Designing a minibinder for an HTH arsR-type domain-containing protein

The target is an HTH arsR-type domain-containing protein, possibly just one domain of it: MTNIELHQDEASKAAAFLRSLGNEHRLQILCRLASGELNVGELHSTFSLSASAFSQHLAVLREQGLVQCRKEAQTIYYSIKDPDTLRFMQLLKDKFCPELPA

The starting binder is: SEEEELELLNMEMSLGIGFDGDKLVIRAIRRRKGEEKEIEEFYVLDDKSGEIYFKRKDDPNPIPLTPKEFLSLINRVAKEQEAINAQ

This is the structural model for those sequences.
């Protein structure tokens, strides 16, 4: 294995992503979004967190460039921003987030 | 620890995430400042088999990892990269 294509110019982004996987709530947020876009209310309802604590985790994920949001009428939707992150989370969810809906 | 943080002052590091076919690969390269030798380590999730393992480039024997061990190790690697970047 000598020609692995790695994203070396994104070391800081890689570190930020791996650090978020080490946070229980941010890991679970990313796992839930691995199956597709969710509105913020639906996403929040699956956590036992205050609105403030939940919003802070989303802000960290947005700042790190891992998730994105869009507004449709009065509803905010979240999704994973980067296709590689999405593929990564799709692989991880069955191993690391076993209670997620199919 | 303080001892681990002091050791990082003498280290250079490169961290990457990518795919090699059906394998997700996290590659960490470390080198002590002023030295030529690099330590190259891989944390691998094989999508096809579901296997998770750690491997050093110079060692033909991968070490199987549980999901919890994998997350713990990649978090530690990311923390090391962040600490080195903050220098």

Every structure and binding outcome here is a computed prediction, and none has been measured in an experiment.

1. Would Phe70Gln make the binder better? Probably not; it looks far worse than the parent, meaning the best design so far. In the binder's second helix, Phe70 rests against the target's Phe96. With glutamine there, the binder has no reliable predicted placement, which suggests that a polar amide is a poor substitute for a nonpolar ring. The starting design remains the parent.

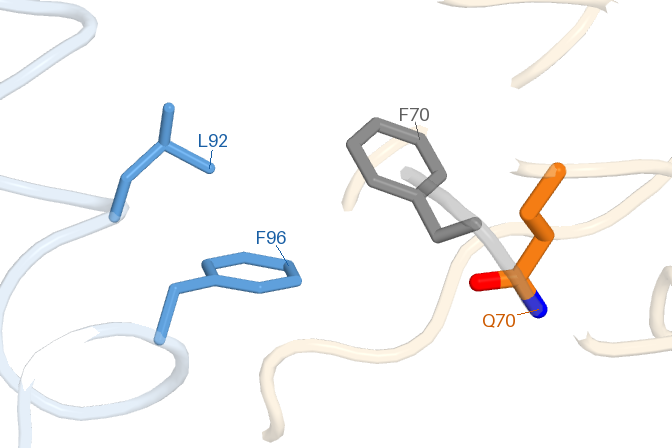
Phe70Gln near target Leu92 and Phe96, overlaid on the parent's pose, with the old side chain gray, the new one orange and target residues blue. Only one of the repeated predictions is pictured each time, with dashes for its possible hydrogen bonds; the text counts only contacts that most of the models share.

2. Tighter or looser binding after Phe70Thr? Much looser, by prediction. The ring that meets target Phe96 is gone again, and no convincing complex emerges. Threonine is short, partly polar and branched near the backbone, so it probably cannot fill the same space.

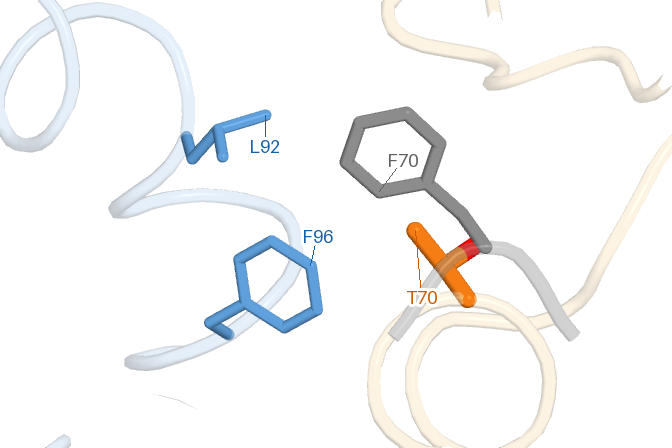
Phe70Thr beside target Leu92 and Phe96.

3. Is the combination of Gly16Glu, Gly34Asp and Ala78Val an upgrade over the parent? No, it is a large predicted downgrade. In the parent, Gly16 on the first strand grazes target Leu6, Gly34 sits in a loop without lasting contact, and Ala78 on the second helix nestles against target Ala15, Leu18 and Arg19. The variant cannot be placed with confidence. Valine may crowd alanine's snug site, though losing either flexible glycine could also matter.

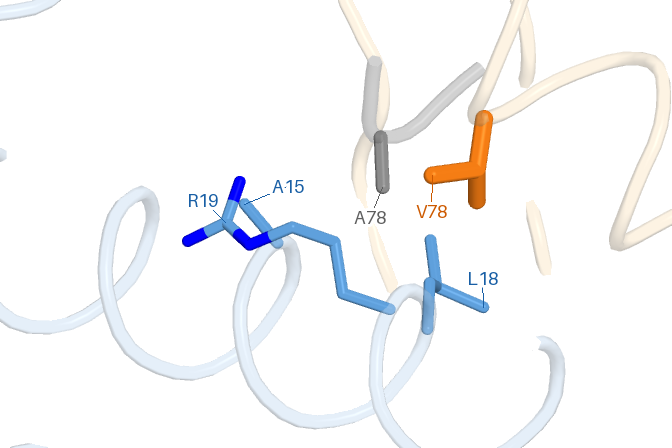
Ala78Val with target Ala15, Leu18 and Arg19.

4. Were the binder to carry Ala28Val, Glu51Asp and Leu73Asp, how would it fare? Likely better than the parent. These positions lie on the second strand, fourth strand and second helix, respectively, and none holds a steady contact with the target before or after. Elsewhere, binder Ile29 gains contact with target Ile4, and binder Leu45 with target Lys95. The effect may be indirect, and the contacts do not reveal which mutation is responsible. All three carry forward into the new parent.

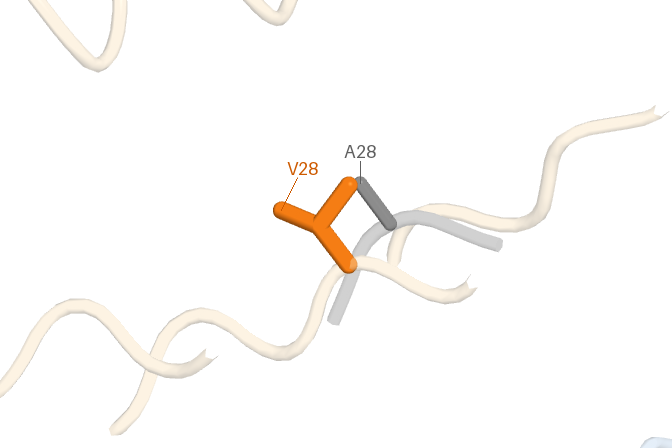
Ala28Val, with no target residue near enough to draw.

5. Should I worry about what Phe19Asp, Ile26Leu and Lys57Met do to binding? Yes, it is predicted to worsen sharply. Phe19, on the binder's first strand, lies against target Arg87, Phe88 and Leu91, and aspartate keeps none of those contacts. Leu26 on the second strand still meets target Leu18, while the loop's Met57 loses lysine's faint touch on target Met1. The binder shifts: its Leu15 leaves target Ala14, Ala15 and Leu18, and its Met11 and Met13 move onto that helix. Putting a charge where a ring covered a largely nonpolar patch is a plausible cause.

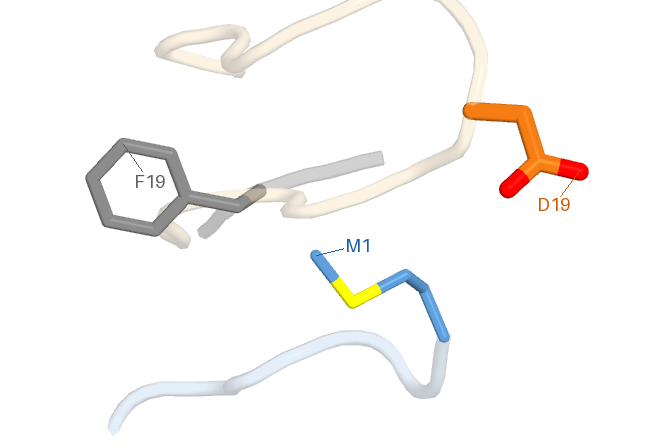
Phe19Asp with target Met1, the parent overlaid on the variant's pose.

6. If Lys57Glu, Ile74Ala and Ala78Phe went into the binder, would the complex be more or less stable? Far less stable, the prediction says, with no dependable binding position. Lys57 only skims target Met1, but Ile74 and Ala78, a helical turn apart, both press on target Leu18. Shrinking one may leave a gap, while enlarging the other may force the helices apart.

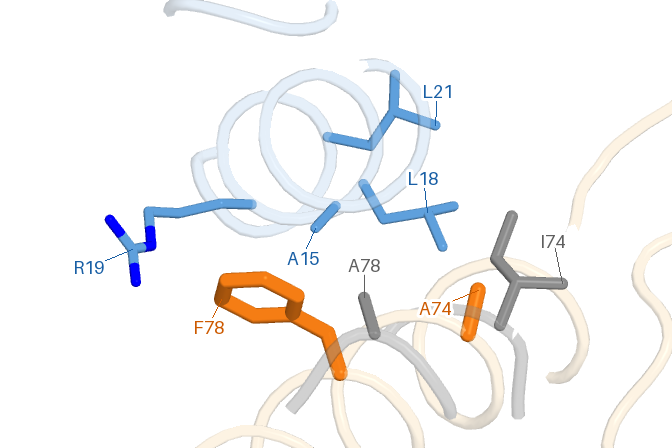
Ala78Phe and Ile74Ala among target Ala15, Leu18, Arg19 and Leu21.

7. Would Leu15Val, Gly18Val and Arg27Thr make the binder better? Probably not; it looks worse. Leu15, on the binder's first strand, sits firmly on target Ala14, Ala15 and Leu18, whereas valine merely brushes target Glu10, Ala11, Ala14 and Leu18. The binder's strand positions 18 and 27 also lose their light contacts with target Phe88 and Met1, respectively. Valine's shorter reach at 15 is a reasonable suspect, though it is not tested alone.

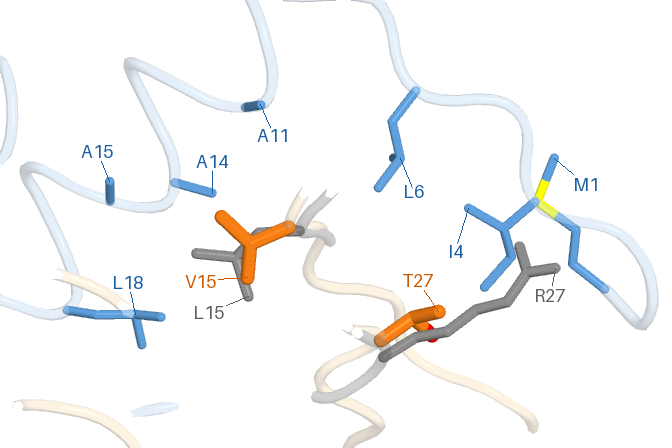
Leu15Val and Arg27Thr with target residues including Met1, Ala14, Ala15 and Leu18.

8. Tighter or looser binding after Phe19Ile, Lys57Asp and Ala78Leu? Much looser is the expectation, and the binder's placement becomes uncertain. Isoleucine stays nonpolar but lacks the flat ring that covers target Arg87, Phe88 and Leu91. Leucine adds bulk where alanine fits against target Ala15, Leu18 and Arg19. Either seems a likelier cause than changing Lys57, which hardly reaches target Met1.

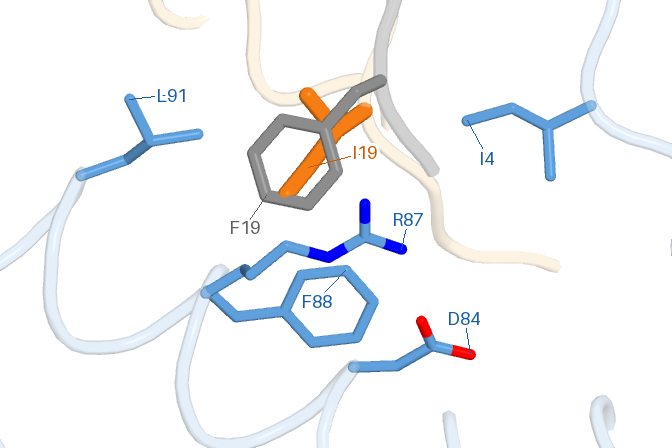
Phe19Ile with target Ile4, Asp84, Arg87, Phe88 and Leu91.

9. Is the set Glu38Asn, Lys57Arg and Leu71Ala an upgrade over the parent? No, it is modelled as a steep downgrade, without a trustworthy arrangement of the two chains. In the parent's loops, Glu38 leans on target Ile4 and Lys57 grazes target Met1. Leu71 sits beside Phe70 on the binder's second helix and shares its hold on target Phe96. Trimming it to alanine may uncover that ring, although the loop mutations could contribute.

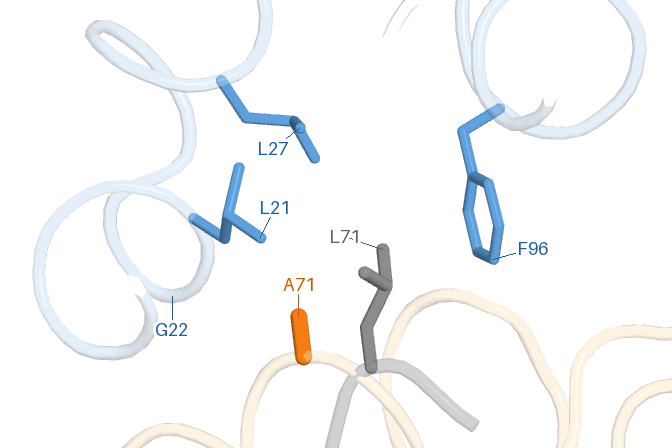
Leu71Ala with target Leu21, Gly22, Leu27 and Phe96.

10. Were the binder to carry Ile17Pro, Phe19His and Glu38Gln, how would it fare? Likely far worse than the parent. Ile17, on the first strand, spans target Ala14, Phe17, Leu18 and Phe88, while proline only brushes target Arg87. His19 keeps no lasting contact, and Gln38 scarcely reaches target Ile4. The binder slides, with its Met13 replacing its Leu15 against target Ala14 and Leu18. Proline lacks the backbone NH used in strand pairing and histidine is more polar than phenylalanine, so both could unsettle this strand.

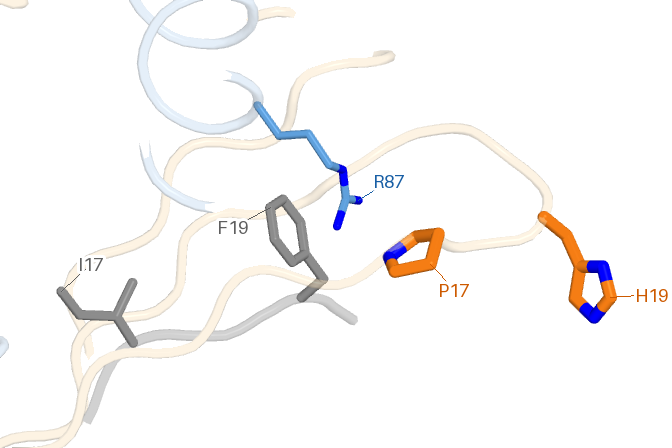
Ile17Pro and Phe19His with target Arg87, the parent overlaid on the variant's pose.

11. Should I worry about what Ile52Leu does to binding? No, it is predicted to enhance it. On the binder's fourth strand, Ile52 contacts target Phe96, and leucine reaches both that ring and target Lys95. A backbone hydrogen bond from binder Gly21 to target Arg87 is lost, yet the design still comes out ahead. Leucine branches farther from the backbone, which may fit the same nonpolar volume more closely to this surface. This variant becomes the parent.

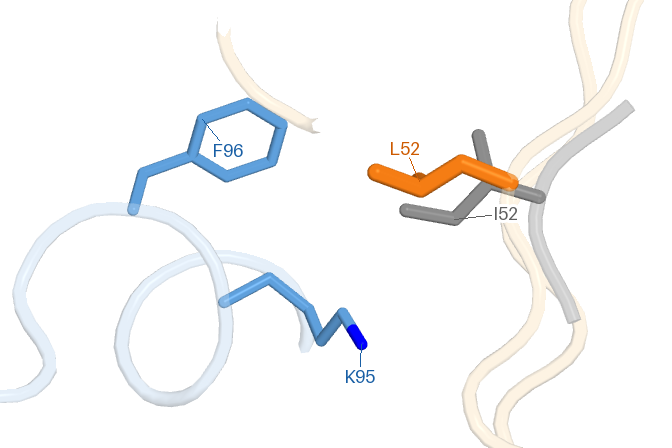
Ile52Leu beside target Lys95 and Phe96.

12. If Glu38Pro, Leu45Val and Ile74Thr went into the binder, would the complex be more or less stable? More stable, by prediction. Loop position 38 has no steady target contact in either this parent or the variant. Val45, on the third strand, retains leucine's contacts with target Leu91, Leu92 and Lys95. Thr74 still meets target Leu18, though binder Ala78 no longer does. The contacts do not explain the gain, and no single mutation can claim it. All three join the parent.

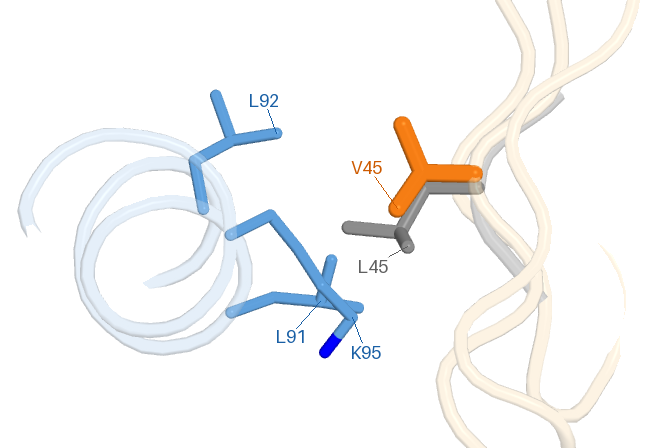
Leu45Val with target Leu91, Leu92 and Lys95.

13. Would Thr74Ser make the binder better? Probably not; it looks worse. Serine still touches target Leu18, binder Ala78 regains its contact with that residue, and binder Ser14 picks up target Leu6. The mutation removes only a methyl group, so that bit of nonpolar bulk beside the target's leucine probably matters more than the added contacts.

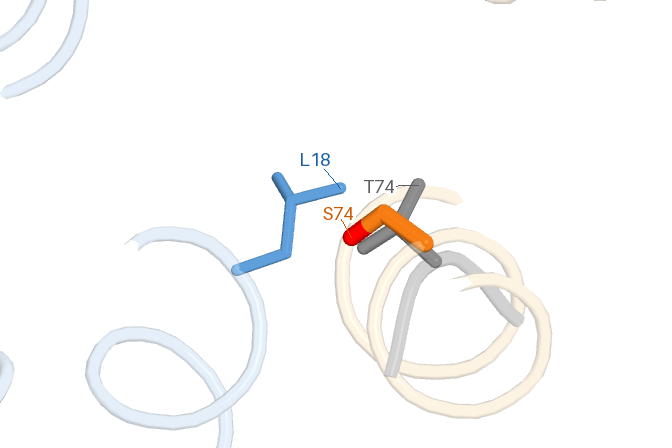
Thr74Ser next to target Leu18.

14. Tighter or looser binding after Phe19Met, Phe70Leu and Lys79Tyr? Far looser, as computed, with no credible docked position. The binder gives up one ring against target Arg87, Phe88 and Leu91, and another against target Phe96. Its Lys79, on the second helix, lies against the similarly charged target Arg19, so tyrosine might ease some repulsion. Any such benefit is swamped, perhaps because nonpolar side chains of other shapes cannot stand in for the rings.

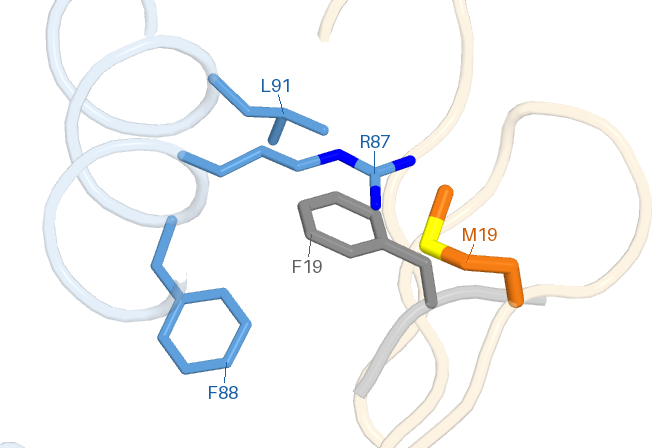
Phe19Met with target Arg87, Phe88 and Leu91, overlaid on the parent's pose.

15. Is the trio of Leu15Phe, Phe19Tyr and Lys79Arg an upgrade over the parent? No, the prediction is a major downgrade. Phe15 keeps leucine's contacts with target Ala11, Ala14, Ala15 and Leu18, and Arg79 stays against target Arg19. Tyr19 holds target Arg87 and Leu91 but loses Phe88. Binder Ile26 and Val45 let go of target Leu18 and Leu91, respectively, and binder Asn75 trades its hydrogen bond to target Arg19 for simple packing. Extra bulk at 15 or the hydroxyl at 19 may be disturbing the fit nearby.

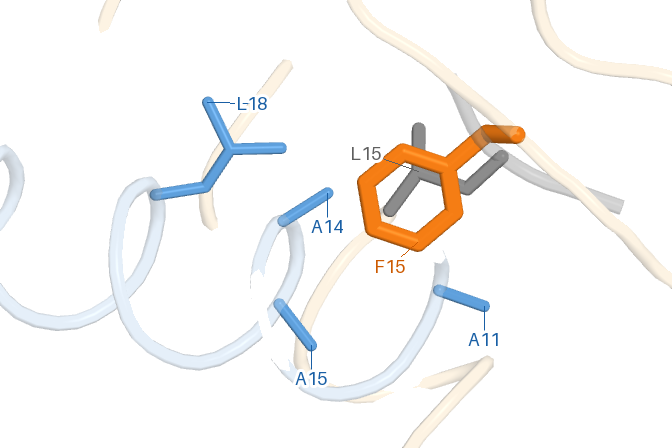
Leu15Phe with target Ala11, Ala14, Ala15 and Leu18.

16. Were the binder to carry Leu52Gly, Phe70Met and Leu71Val, how would it fare? Likely much worse than the parent. All three original side chains gather around target Phe96. Afterward only Met70 still meets it, as Gly52 has no side chain to offer and Val71 contacts target Leu21 instead. Binder Ile17 also loses target Phe88, and binder Leu24 and Val45 lose target Leu91. Thinning this cluster seems to disturb the neighboring nonpolar surface too.

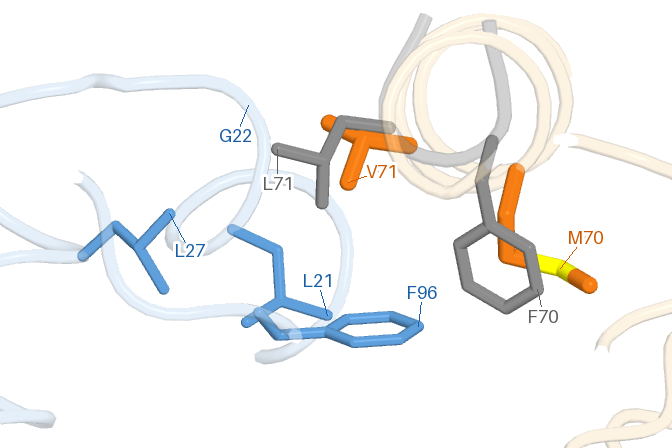
Leu71Val and Phe70Met with target Leu21, Gly22, Leu27 and Phe96.

17. Should I worry about what Ile17Val, Gln81Glu and Asn85Ala do to binding? Yes, it is expected to suffer badly. Val17 keeps target Ala14 and Phe88 but no longer reaches target Phe17 or Leu18. On the second helix, Glu81 only skims target Ala11 and Ala15, where glutamine sat closely, and Ala85 cannot make asparagine's hydrogen bond to target Ser12. Binder Leu52 also slips off target Phe96. Several modest losses may be adding up.

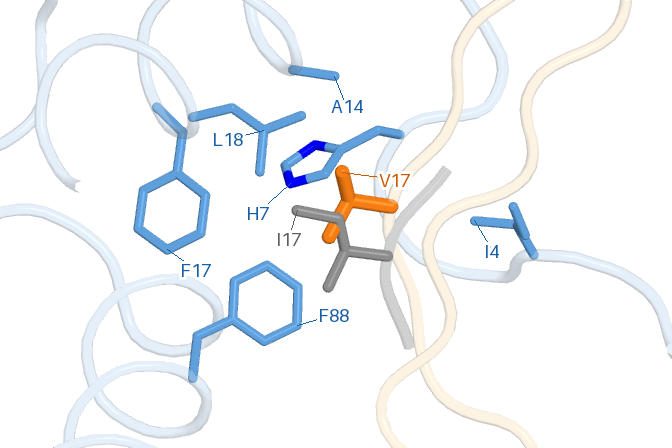
Ile17Val with target residues including Ala14, Phe17, Leu18 and Phe88.

18. If Leu52Glu, Pro67His and Asn85Glu went into the binder, would the complex be more or less stable? Much less stable in the prediction, which finds no reliable placement. Leu52 and the second helix's Pro67 both border target Phe96, and charged or polar replacements probably suit that ring poorly. Glutamate at 85 also replaces the hydrogen-bond partner of target Ser12, so the causes cannot be separated.

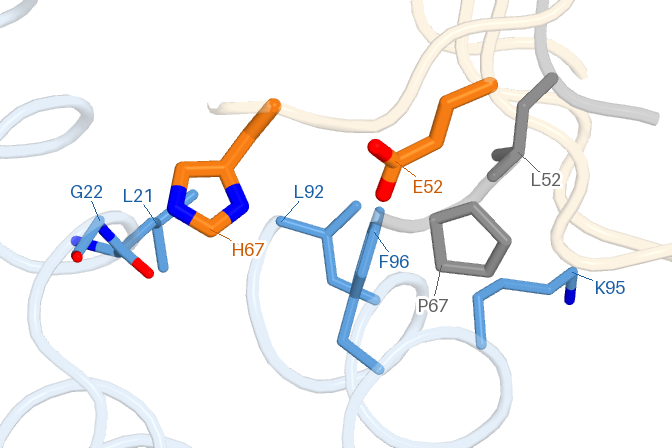
Pro67His and Leu52Glu with target Leu21, Gly22, Leu92, Lys95 and Phe96, overlaid on the parent's pose.

19. Would Phe70Tyr make the binder better? Probably not; it looks far worse. The ring facing target Phe96 gains only a hydroxyl, yet the binder can no longer be positioned with confidence. Together with glutamine and threonine at this position, this suggests a close-fitting, nonpolar site with little room for a polar group.

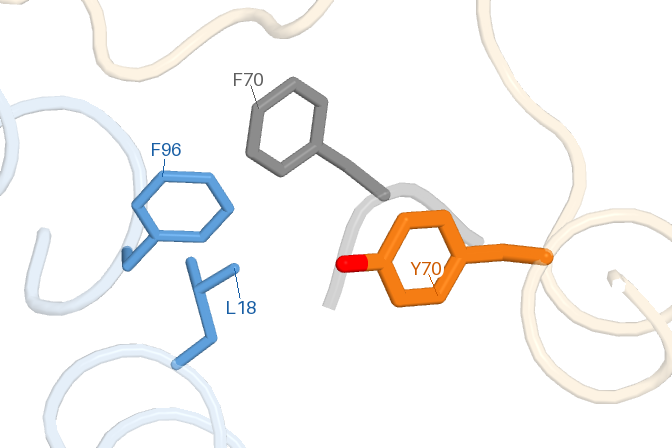
Phe70Tyr with target Leu18 and Phe96, overlaid on the parent's pose.

The best design overall comes from step 12 and carries Ala28Val, Glu38Pro, Leu45Val, Glu51Asp, Ile52Leu, Leu73Asp and Ile74Thr. It is predicted to be far better than the start, with a confidently modelled interface.

Its sequence is: SEEEELELLNMEMSLGIGFDGDKLVIRVIRRRKGEEKPIEEFYVVDDKSGDLYFKRKDDPNPIPLTPKEFLSDTNRVAKEQEAINAQ

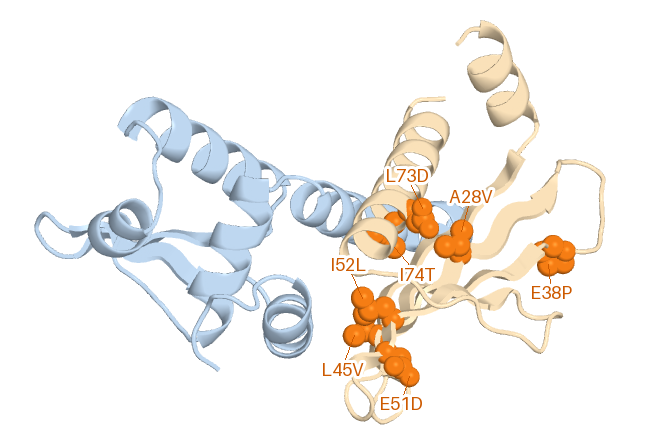
The whole final complex, with the target pale blue, the binder pale orange and side chains that differ from the start as orange spheres.

Against this target, the predictions favor a closely fitted nonpolar face. On the binder's first strand, that means Leu15 and Ile17 over the target's Ala14 and Leu18, and Phe19 against the target's Arg87, Phe88 and Leu91, supported by binder Leu24, Ile26 and Val45. Around target Phe96, they favor binder Leu52, Pro67, Phe70 and Leu71. Single mutations give the clearest evidence here: leucine beats isoleucine at 52, and phenylalanine far outdoes glutamine, threonine and tyrosine at 70.

Farther along the binder's second helix, the predictions prefer threonine to serine at 74, beside target Leu18, and a small alanine at 78. The best design also keeps a polar rim, with binder Asn75 hydrogen-bonded and Glu82 salt-bridged to target Arg19, binder Gln81 against target Ala11 and Ala15, and binder Asn85 hydrogen-bonded to target Ser12.

The predictions argue against polar groups or gaps around target Phe96, added bulk at binder position 78, and reshaping binder positions 15, 17 or 19, even with similar side chains. Apart from position 70, these warnings rest on mutations made in groups, so they are less certain for any one residue.